Q: The target is holo-[acyl-carrier-protein] synthase from an Anaerolineaceae bacterium.

Target sequence: MNNPYLTNGVDMVKIDRFEHLDPAIRARFINRVYTPNEIQLCANRNESLAGRFAAKEAVSKALGCGIGPIRWQDIEIVATEEDQPMIIFHGAAKEAVEKRGLTSWSISITHTQDYAMAFVVAMSPFPPEACD

Starting binder: SREEDEEEAERFIRKMRRKAEELELDARESSRFEMLIRRARYFAENDDLEEAIEEAADRFQFYFGIAIEF

This is the structural model for those sequences.
Amino acid sequence: MNNPYLTNGVDMVKIDRFEHLDPAIRARFINRVYTPNEIQLCANRNESLAGRFAAKEAVSKALGCGIGPIRWQDIEIVATEEDQPMIIFHGAAKEAVEKRGLTSWSISITHTQDYAMAFVVAMSPFPPEACD
Amino acid sequence: SREEDEEEAERFIRKMRRKAEELELDARESSRFEMLIRRARYFAENDDLEEAIEEAADRFQFYFGIAIEF
């Protein structure tokens, strides 16, 4: 009677929101949300930044309310050798993921001219604990 | 003082909420705004007040296109 727990999250972000930020605010926002590695990988391309932002939001939704807000840099989106997105968890996010048994994650990121979208699925062999 | 910091955080949150009300947000936007508020309050209580407020203001402008002054 072991029913694995599945959780998922999805988010969609308008790419032009990056264009509408004042340059100083844009720089500050990027440095708060993205790791240095992610900044380098995105190479200041708005669609890449938006895709990773949507991914971080999707992960946050999949984790739910019981762990408090996650620092954005603790959810790092990298790429495999096959250019597939992959999630690396750091700090408190890593602890929360491990505590919940959410060790298997799958992610997809896509974009159009106007929007970036990310979808994540995660699995735990354990039932979730109630949100506080 | 800590009491002054709490008052400043709640004053900022009220200003942000007043601006959000002017936008007549739909249900999805309202949910995103409420999560922004919860995040701001959490980090103001558990981290650096000035950084939490600044991040919240930047995030509000990112989501809704309106700048908020501290």
């Amino acid at each position: 009677m072991n029913n694995p727990y599945l959780t998922n999250g999805v988010d969609m972000v308008k790419i032009d929101r990056f264009e509408h930020l004042d340059p100083a605010i844009r720089a500050r926002f990027i440095n708060r949300v993205y790791t240095p590695n992610e900044i380098q990988l995105c190479a200041n391309r708005n669609e890449s930044l938006a895709g990773r932002f949507a991914a971080k939001e999707a992960v946050s939704k999949a984790l739910g309310c019981g762990i408090g807000p996650i620092r954005w840099q603790d959810i790092e989106i990298v790429a495999t050798e096959e250019d597939q997105p992959m999630i690396i968890f750091h700090g408190a996010a890593k602890e929360a993921v491990e505590k919940r048994g959410l060790t298997s994650w799958s992610i997809s990121i896509t974009h159009t001219q106007d929007y970036a979208m990310a979808f994540v699925v995660a699995m735990s062999p354990f039932p979730p604990e109630a949100c506080d | 003082s800590r009491e002054e910091d709490e008052e400043e955080a709640e004053r900022f949150i009220r200003k942000m909420r007043r601006k959000a009300e002017e936008l007549e947000l739909d249900a999805r936007e309202s949910s995103r705004f409420e999560m922004l508020i919860r995040r701001a309050r959490y980090f103001a209580e558990n981290d650096d007040l000035e950084e939490a407020i600044e991040e919240a203001a930047d995030r509000f402008q990112f989501y809704f296109g309106i700048a908020i002054e501290f």

A: All structures and outcomes here come from computation, not measurement.

Q: The first candidate mutates the binder with R38Q/E55G/F62L. R38 grazes target P69, E55 meets target R32 and hydrogen-bonds to W72, and F62 nestles among target V13, R17, F18, L21, F29 and F53. What is the verdict?

A: Unfavourable; predicted binding goes down, and no reliable pose emerges. Leucine may underfill that largely hydrophobic pocket, and glycine tends to loosen helices, but their effects cannot be separated.

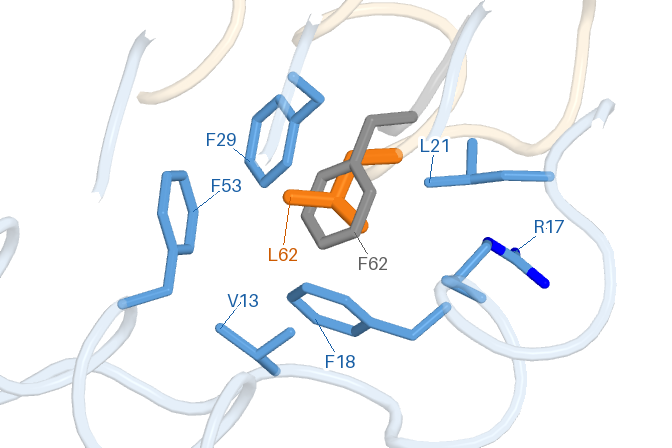
F62L among target V13, F18, F29 and F53, with the old side chain gray, the new one orange and target residues blue. Here and below, any dashes link polar atoms that lie close in one sampled model; the description keeps to bonds found in a majority of the models.

Q: E55R/F62Y/Y63E also replaces Y63, which touches target F53 and hydrogen-bonds to E57. What is the consequence?

A: Decline, as predicted, with the placement uncertain. Like charges could be responsible, binder R55 facing target R32 and binder E63 facing target E57, as could a hydroxyl in the hydrophobic pocket.

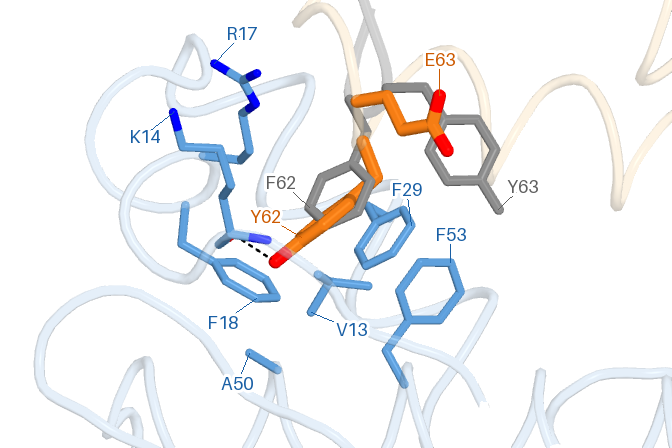
F62Y and Y63E near target R17, F18, F29 and F53.

Q: Binder Y42 rests on target P69, F43 on P69 and R71, and G65 brushes target R17. Is binding better or worse after Y42I/F43W/G65Y?

A: Far worse, the prediction says, without a dependable pose. G65 lies in a loop that may need glycine's flexibility, though the other mutations could also contribute.

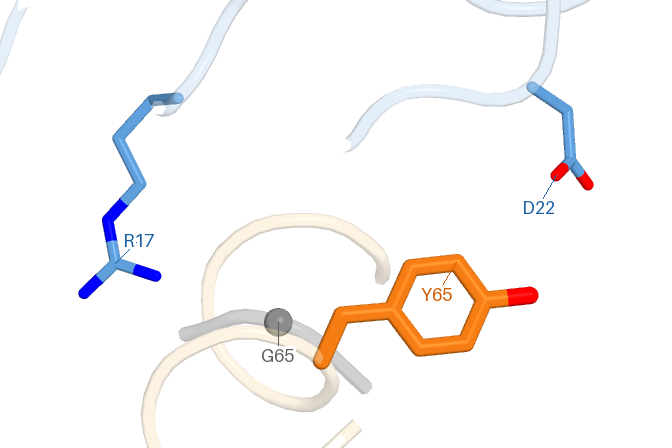
G65Y near target R17 and D22, overlaid on the earlier pose.

Q: Binder R39 touches target W72 and hydrogen-bonds to the I70 backbone, E54 forms salt bridges with target R28 and R32, and Q61 touches target L21. True or false: R39H/E54T/Q61W favors binding.

A: False; it is expected to disfavor binding. W61 still meets target L21, but H39 reaches only P69, and T54 touches the arginines without balancing their charge. Losing those polar links probably matters.

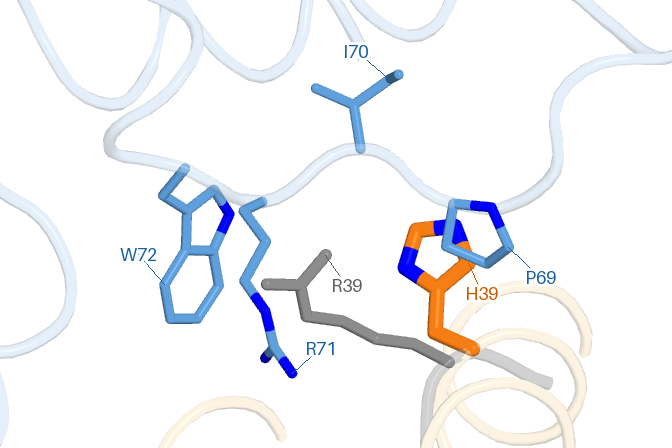
R39H beside target P69, I70, R71 and W72.

Q: Evaluate F62W alone, in the pocket around target F18 and F29: better, worse or equivalent?

A: About equivalent in the model, so F62 stays. W62 keeps target R17, F18, F29 and F53, and its backbone hydrogen-bonds to R17, but it loses V13 and L21. The larger ring seems tolerated without benefit.

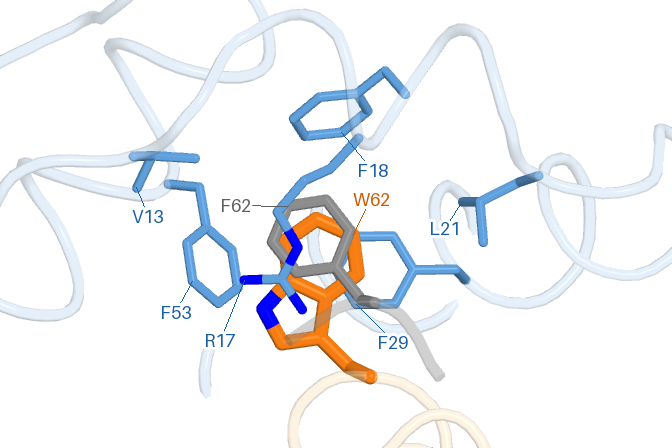
F62W with target V13, R17, F18, L21, F29 and F53.

Q: Binder E51 only skims target R32, E54 pairs with target R28 and R32, and G65 is close to target R17. Does E51D/E54P/G65Y enhance binding?

A: No, predicted binding is greatly diminished, and the pose is unresolved. Proline removes an acid and probably disturbs the third helix, while the loop again loses its glycine.

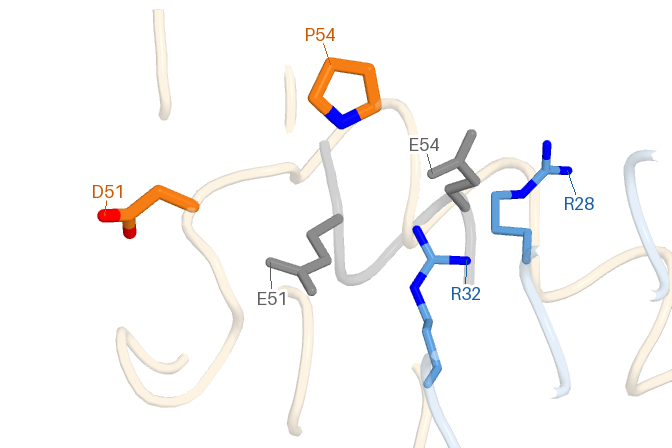
E54P and E51D near target R28 and R32, overlaid on the earlier pose.

Q: What is the verdict on F43I alone, replacing the ring against target P69 and R71?

A: Unfavourable; computed binding drops. I43 makes no lasting contact, and the binder's R39 bond to target I70 and D47 salt bridge to target R71 also disappear. The flat ring apparently helps seat this target loop.

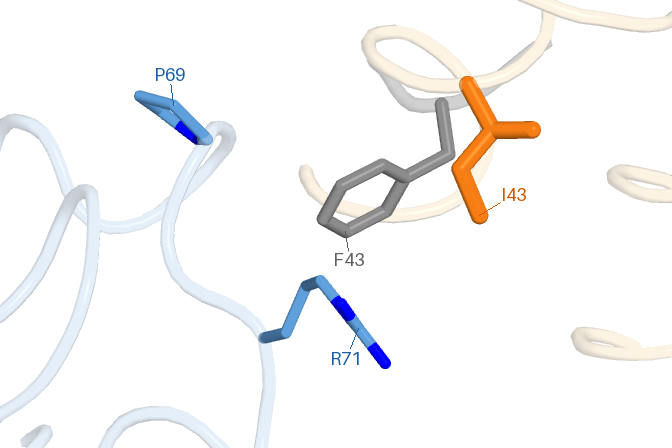
F43I beside target P69 and R71.

Q: E51R/Y63W/G65S changes binder residues near target R32, F53 and E57, and R17, respectively. In a word?

A: Decline, and a large predicted one, with no trustworthy pose. Binder R51 may repel target R32, and W63 lacks tyrosine's hydroxyl. Each candidate replacing G65 has fallen steeply, though always with other mutations.

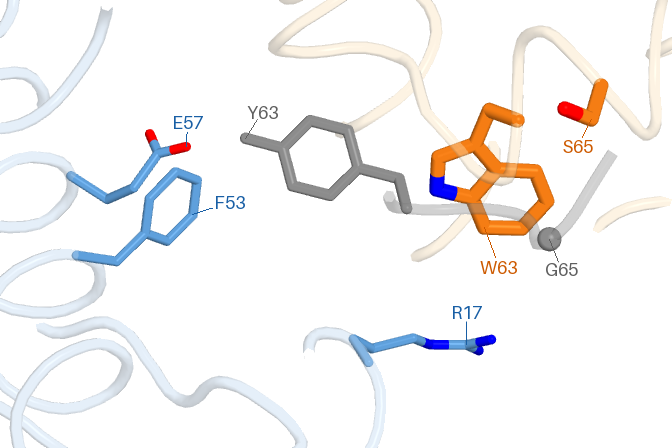
Y63W and G65S near target R17, F53 and E57, overlaid on the earlier pose.

Q: Would E51Y alone, at the glancing contact with target R32, bind better or worse?

A: Worse, by prediction. Y51 lies against target R32 and R71, but binder E54 loses target R28, and D48 replaces D47 as the partner of target R71. The bulky ring may unsettle the nearby charge pairs.

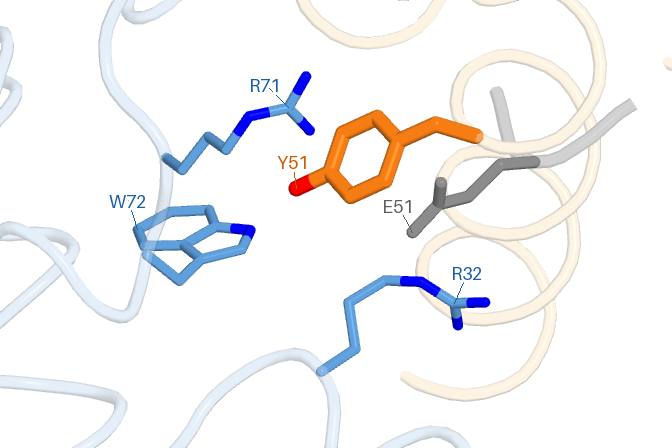
E51Y beside target R32, R71 and W72.

Q: Binder F43 covers target P69 and R71, while E54 and E55 both meet target R32. True or false: F43Y/E54D/E55N favors binding.

A: False; modelled binding weakens and the pose is unsure. Shortening one acid and neutralizing the other may suit the target's arginines poorly, but the added hydroxyl is not tested separately.

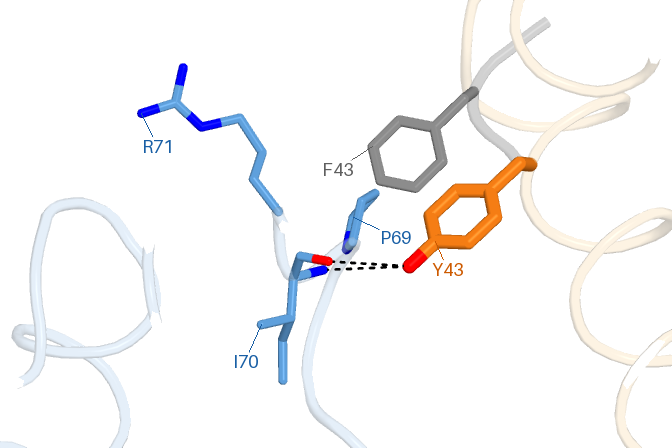
F43Y beside target P69, I70 and R71.

Q: Evaluate Y42M/E51A/E54Q, which replaces the ring on target P69 and the acids near target R28 and R32.

A: A much worse binder in the prediction, with no settled placement. Removing negative charge opposite the arginines is a plausible cause, perhaps along with losing the ring.

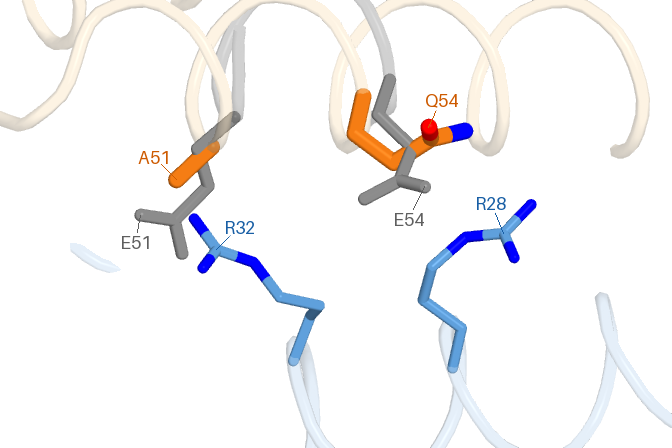
E54Q and E51A near target R28 and R32.

Q: E51 hardly reaches target R32. Is binding enhanced by E51D on its own?

A: Yes, predicted binding is enhanced, and this becomes the working design. D51 forms a salt bridge with target R32, the shorter side chain apparently positioning its charge better. The earlier fall with E51D/E54P/G65Y therefore points to its companions.

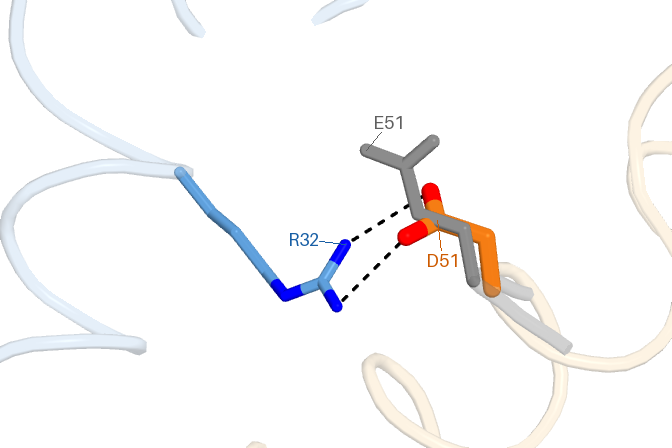
E51D beside target R32.

Q: The binder's own R32 pairs with target D11 and E57 and hydrogen-bonds to the M12 backbone. Y42 touches target P69, and E55 target R32 and W72. What is the verdict on R32Q/Y42H/E55P?

A: Strongly unfavourable; expected binding plunges, leaving no credible pose. Glutamine cannot make those salt bridges, and proline likely distorts the third helix.

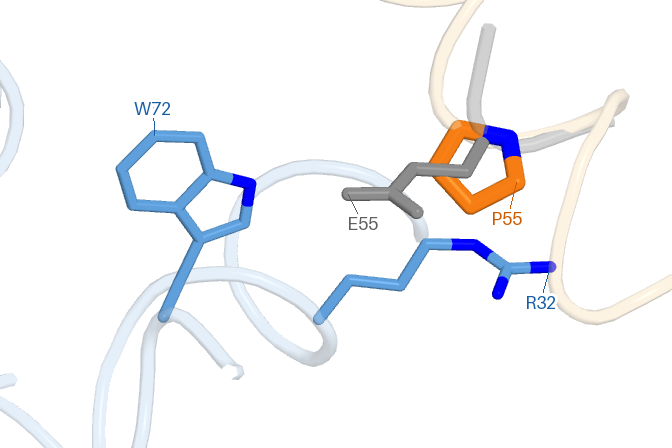
E55P near target R32 and W72, overlaid on the earlier pose.

Q: Binder Y42, D51 and Q61 contact target P69, R32 and L21, respectively. A verdict on Y42D/D51N/Q61A?

A: Decline, according to the model. D42 loses contact, N51 has a hydrogen bond instead of the salt bridge, and A61 meets target I25. Binder F43 and D47 also let go of target R71. A weaker hold on that loop and the lost charge pair may explain it.

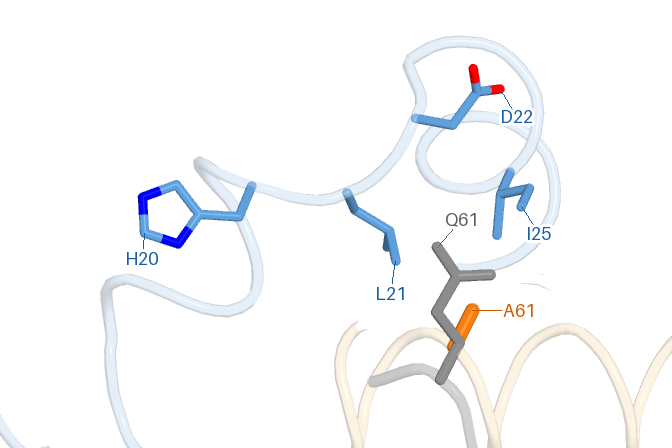
Q61A near target L21, D22 and I25.

Q: None of binder I53, A67 and F70 touches the target consistently. Better or worse after I53L/A67K/F70V?

A: Better, in the prediction, and all three join the working design. K67 reaches target I25, with the acidic D22 close by. That may help, although L53 and V70, still out of contact, could act through the fold.

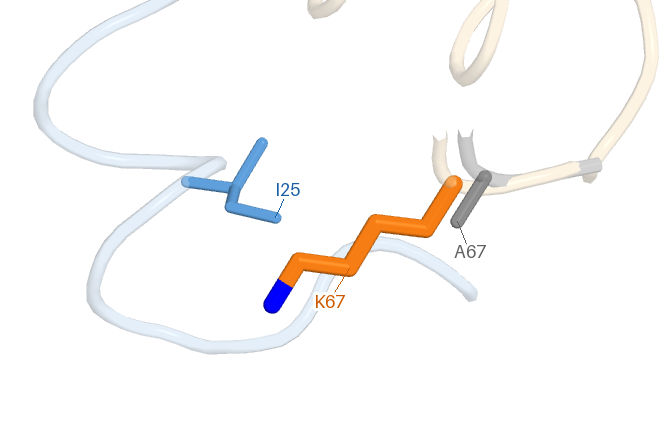
A67K beside target I25.

Q: Binder N46 has no regular contact, R59 touches target F53 and W72 and pairs with E57, and Q61 touches target L21. True or false: N46Y/R59L/Q61A favors binding.

A: True, as modelled, and all three are kept. L59 sits against target F29 and W72, A61 meets I25, and Y46 stays clear. Leucine may suit these aromatic surroundings, though no mutation is isolated. The gain comes despite binder R32 losing target E57 and M12 and nearing the positive R17 and K61.

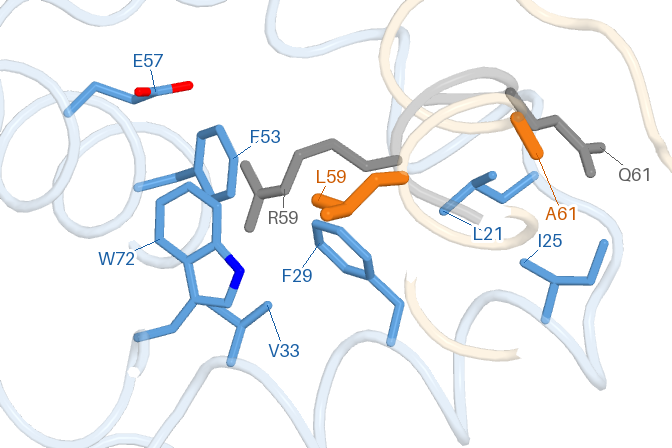
R59L and Q61A among target I25, F29, F53 and W72.

Q: Binder D47 forms a salt bridge with target R71, E54 with target R28 and R32, and K67 now with target D22. How does D47E/E54K/K67E compare?

A: A worse binder, by computation. E47 preserves its bridge, but K54 scarcely meets target R32, and E67, still on target I25, faces the like-charged D22. The charge reversals are the likely cost.

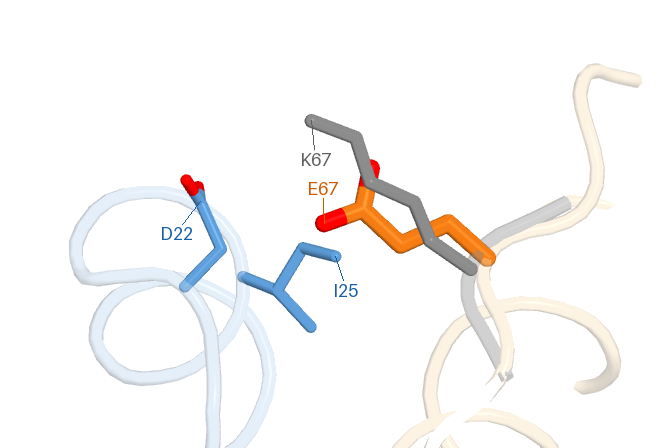
K67E beside target D22 and I25.

Q: Binder E8, F33 and M35 all lack stable target contacts. Does E8R/F33L/M35R enhance binding?

A: Yes, an enhancement is predicted, and the working design takes all three. R35 pairs with target E57 and lies along K61, while binder R32 regains target E57 and M12. Added positive charge at this acid probably helps, though R8 and L33 may contribute without touching the target.

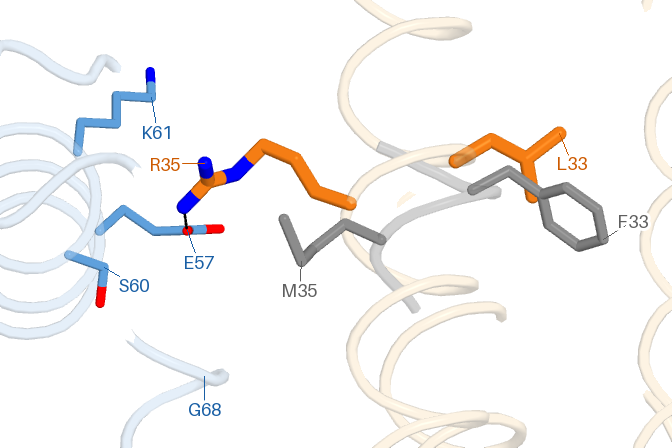
M35R and F33L, with target E57, S60, K61 and G68.

Q: Binder R28 and S30 make no sustained contact, and Y42 rests on target G68 and P69. What is the verdict on R28D/S30Q/Y42I?

A: Neutral; predicted binding is roughly flat, so the working design stands. D28 approaches the like-charged target D11, and Q30 stays clear. I42 keeps target P69, which binder Y46 now also touches, so position 42 may not need a ring.

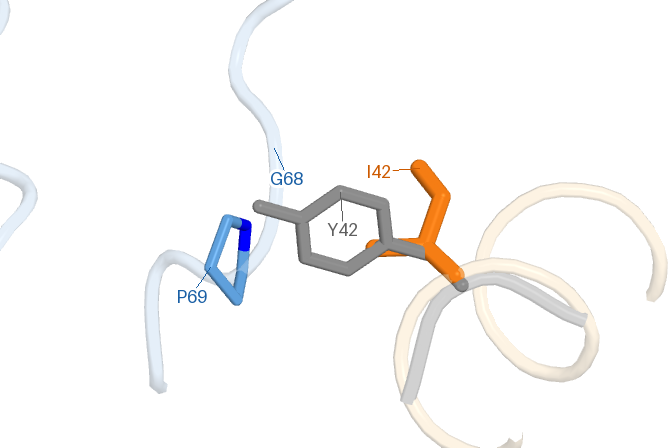
Y42I beside target G68 and P69.

Q: Which design is best overall?

A: The one combining E51D, I53L/A67K/F70V, N46Y/R59L/Q61A and E8R/F33L/M35R. It is predicted to bind far better than the start, with a confidently modelled interface.

Final binder: SREEDEERAERFIRKMRRKAEELELDARESSRLERLIRRARYFAEYDDLEDALEEAADLFAFYFGIKIEV

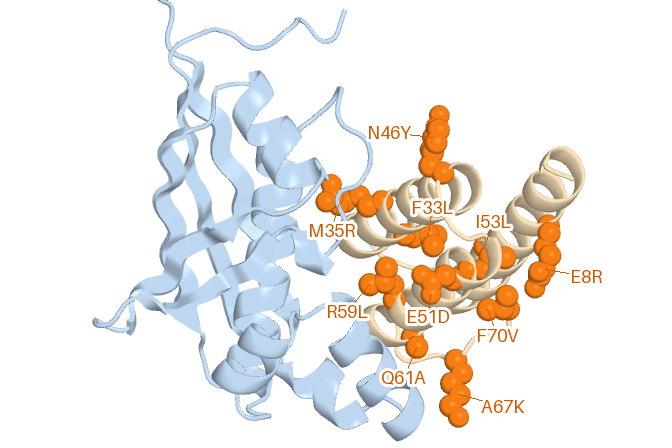
The final complex, with the target pale blue, the binder pale orange and side chains that differ from the start as orange spheres.

Q: What does this target want from a binder?

A: The predictions favor a hydrophobic centre flanked by matched charges. Binder position 62 takes a large aromatic, phenylalanine or tryptophan, in the pocket lined by target F18, F29 and F53. Nearby, L59 covers target F29, F53 and W72, a small A61 meets I25, and Y63 hydrogen-bonds to E57. On the target's loop, binder F43 outperforms isoleucine against P69 and R71, R39 holds the I70 backbone, and tyrosine or isoleucine at 42 covers P69.

Acids are favored at binder 51, 54, 55 and 58, facing target R28 and R32, with aspartate preferred at 51, and at 47, facing target R71. Positive side chains suit binder 32 and 35, opposite target D11 and E57, and 67, opposite target D22.

The predictions argue against reversing or removing those charges, a bulky ring at 51, proline in the third helix, and replacing G65. Most of these preferences come from combined mutations, so the single changes at 43, 51 and 62 give the clearest evidence.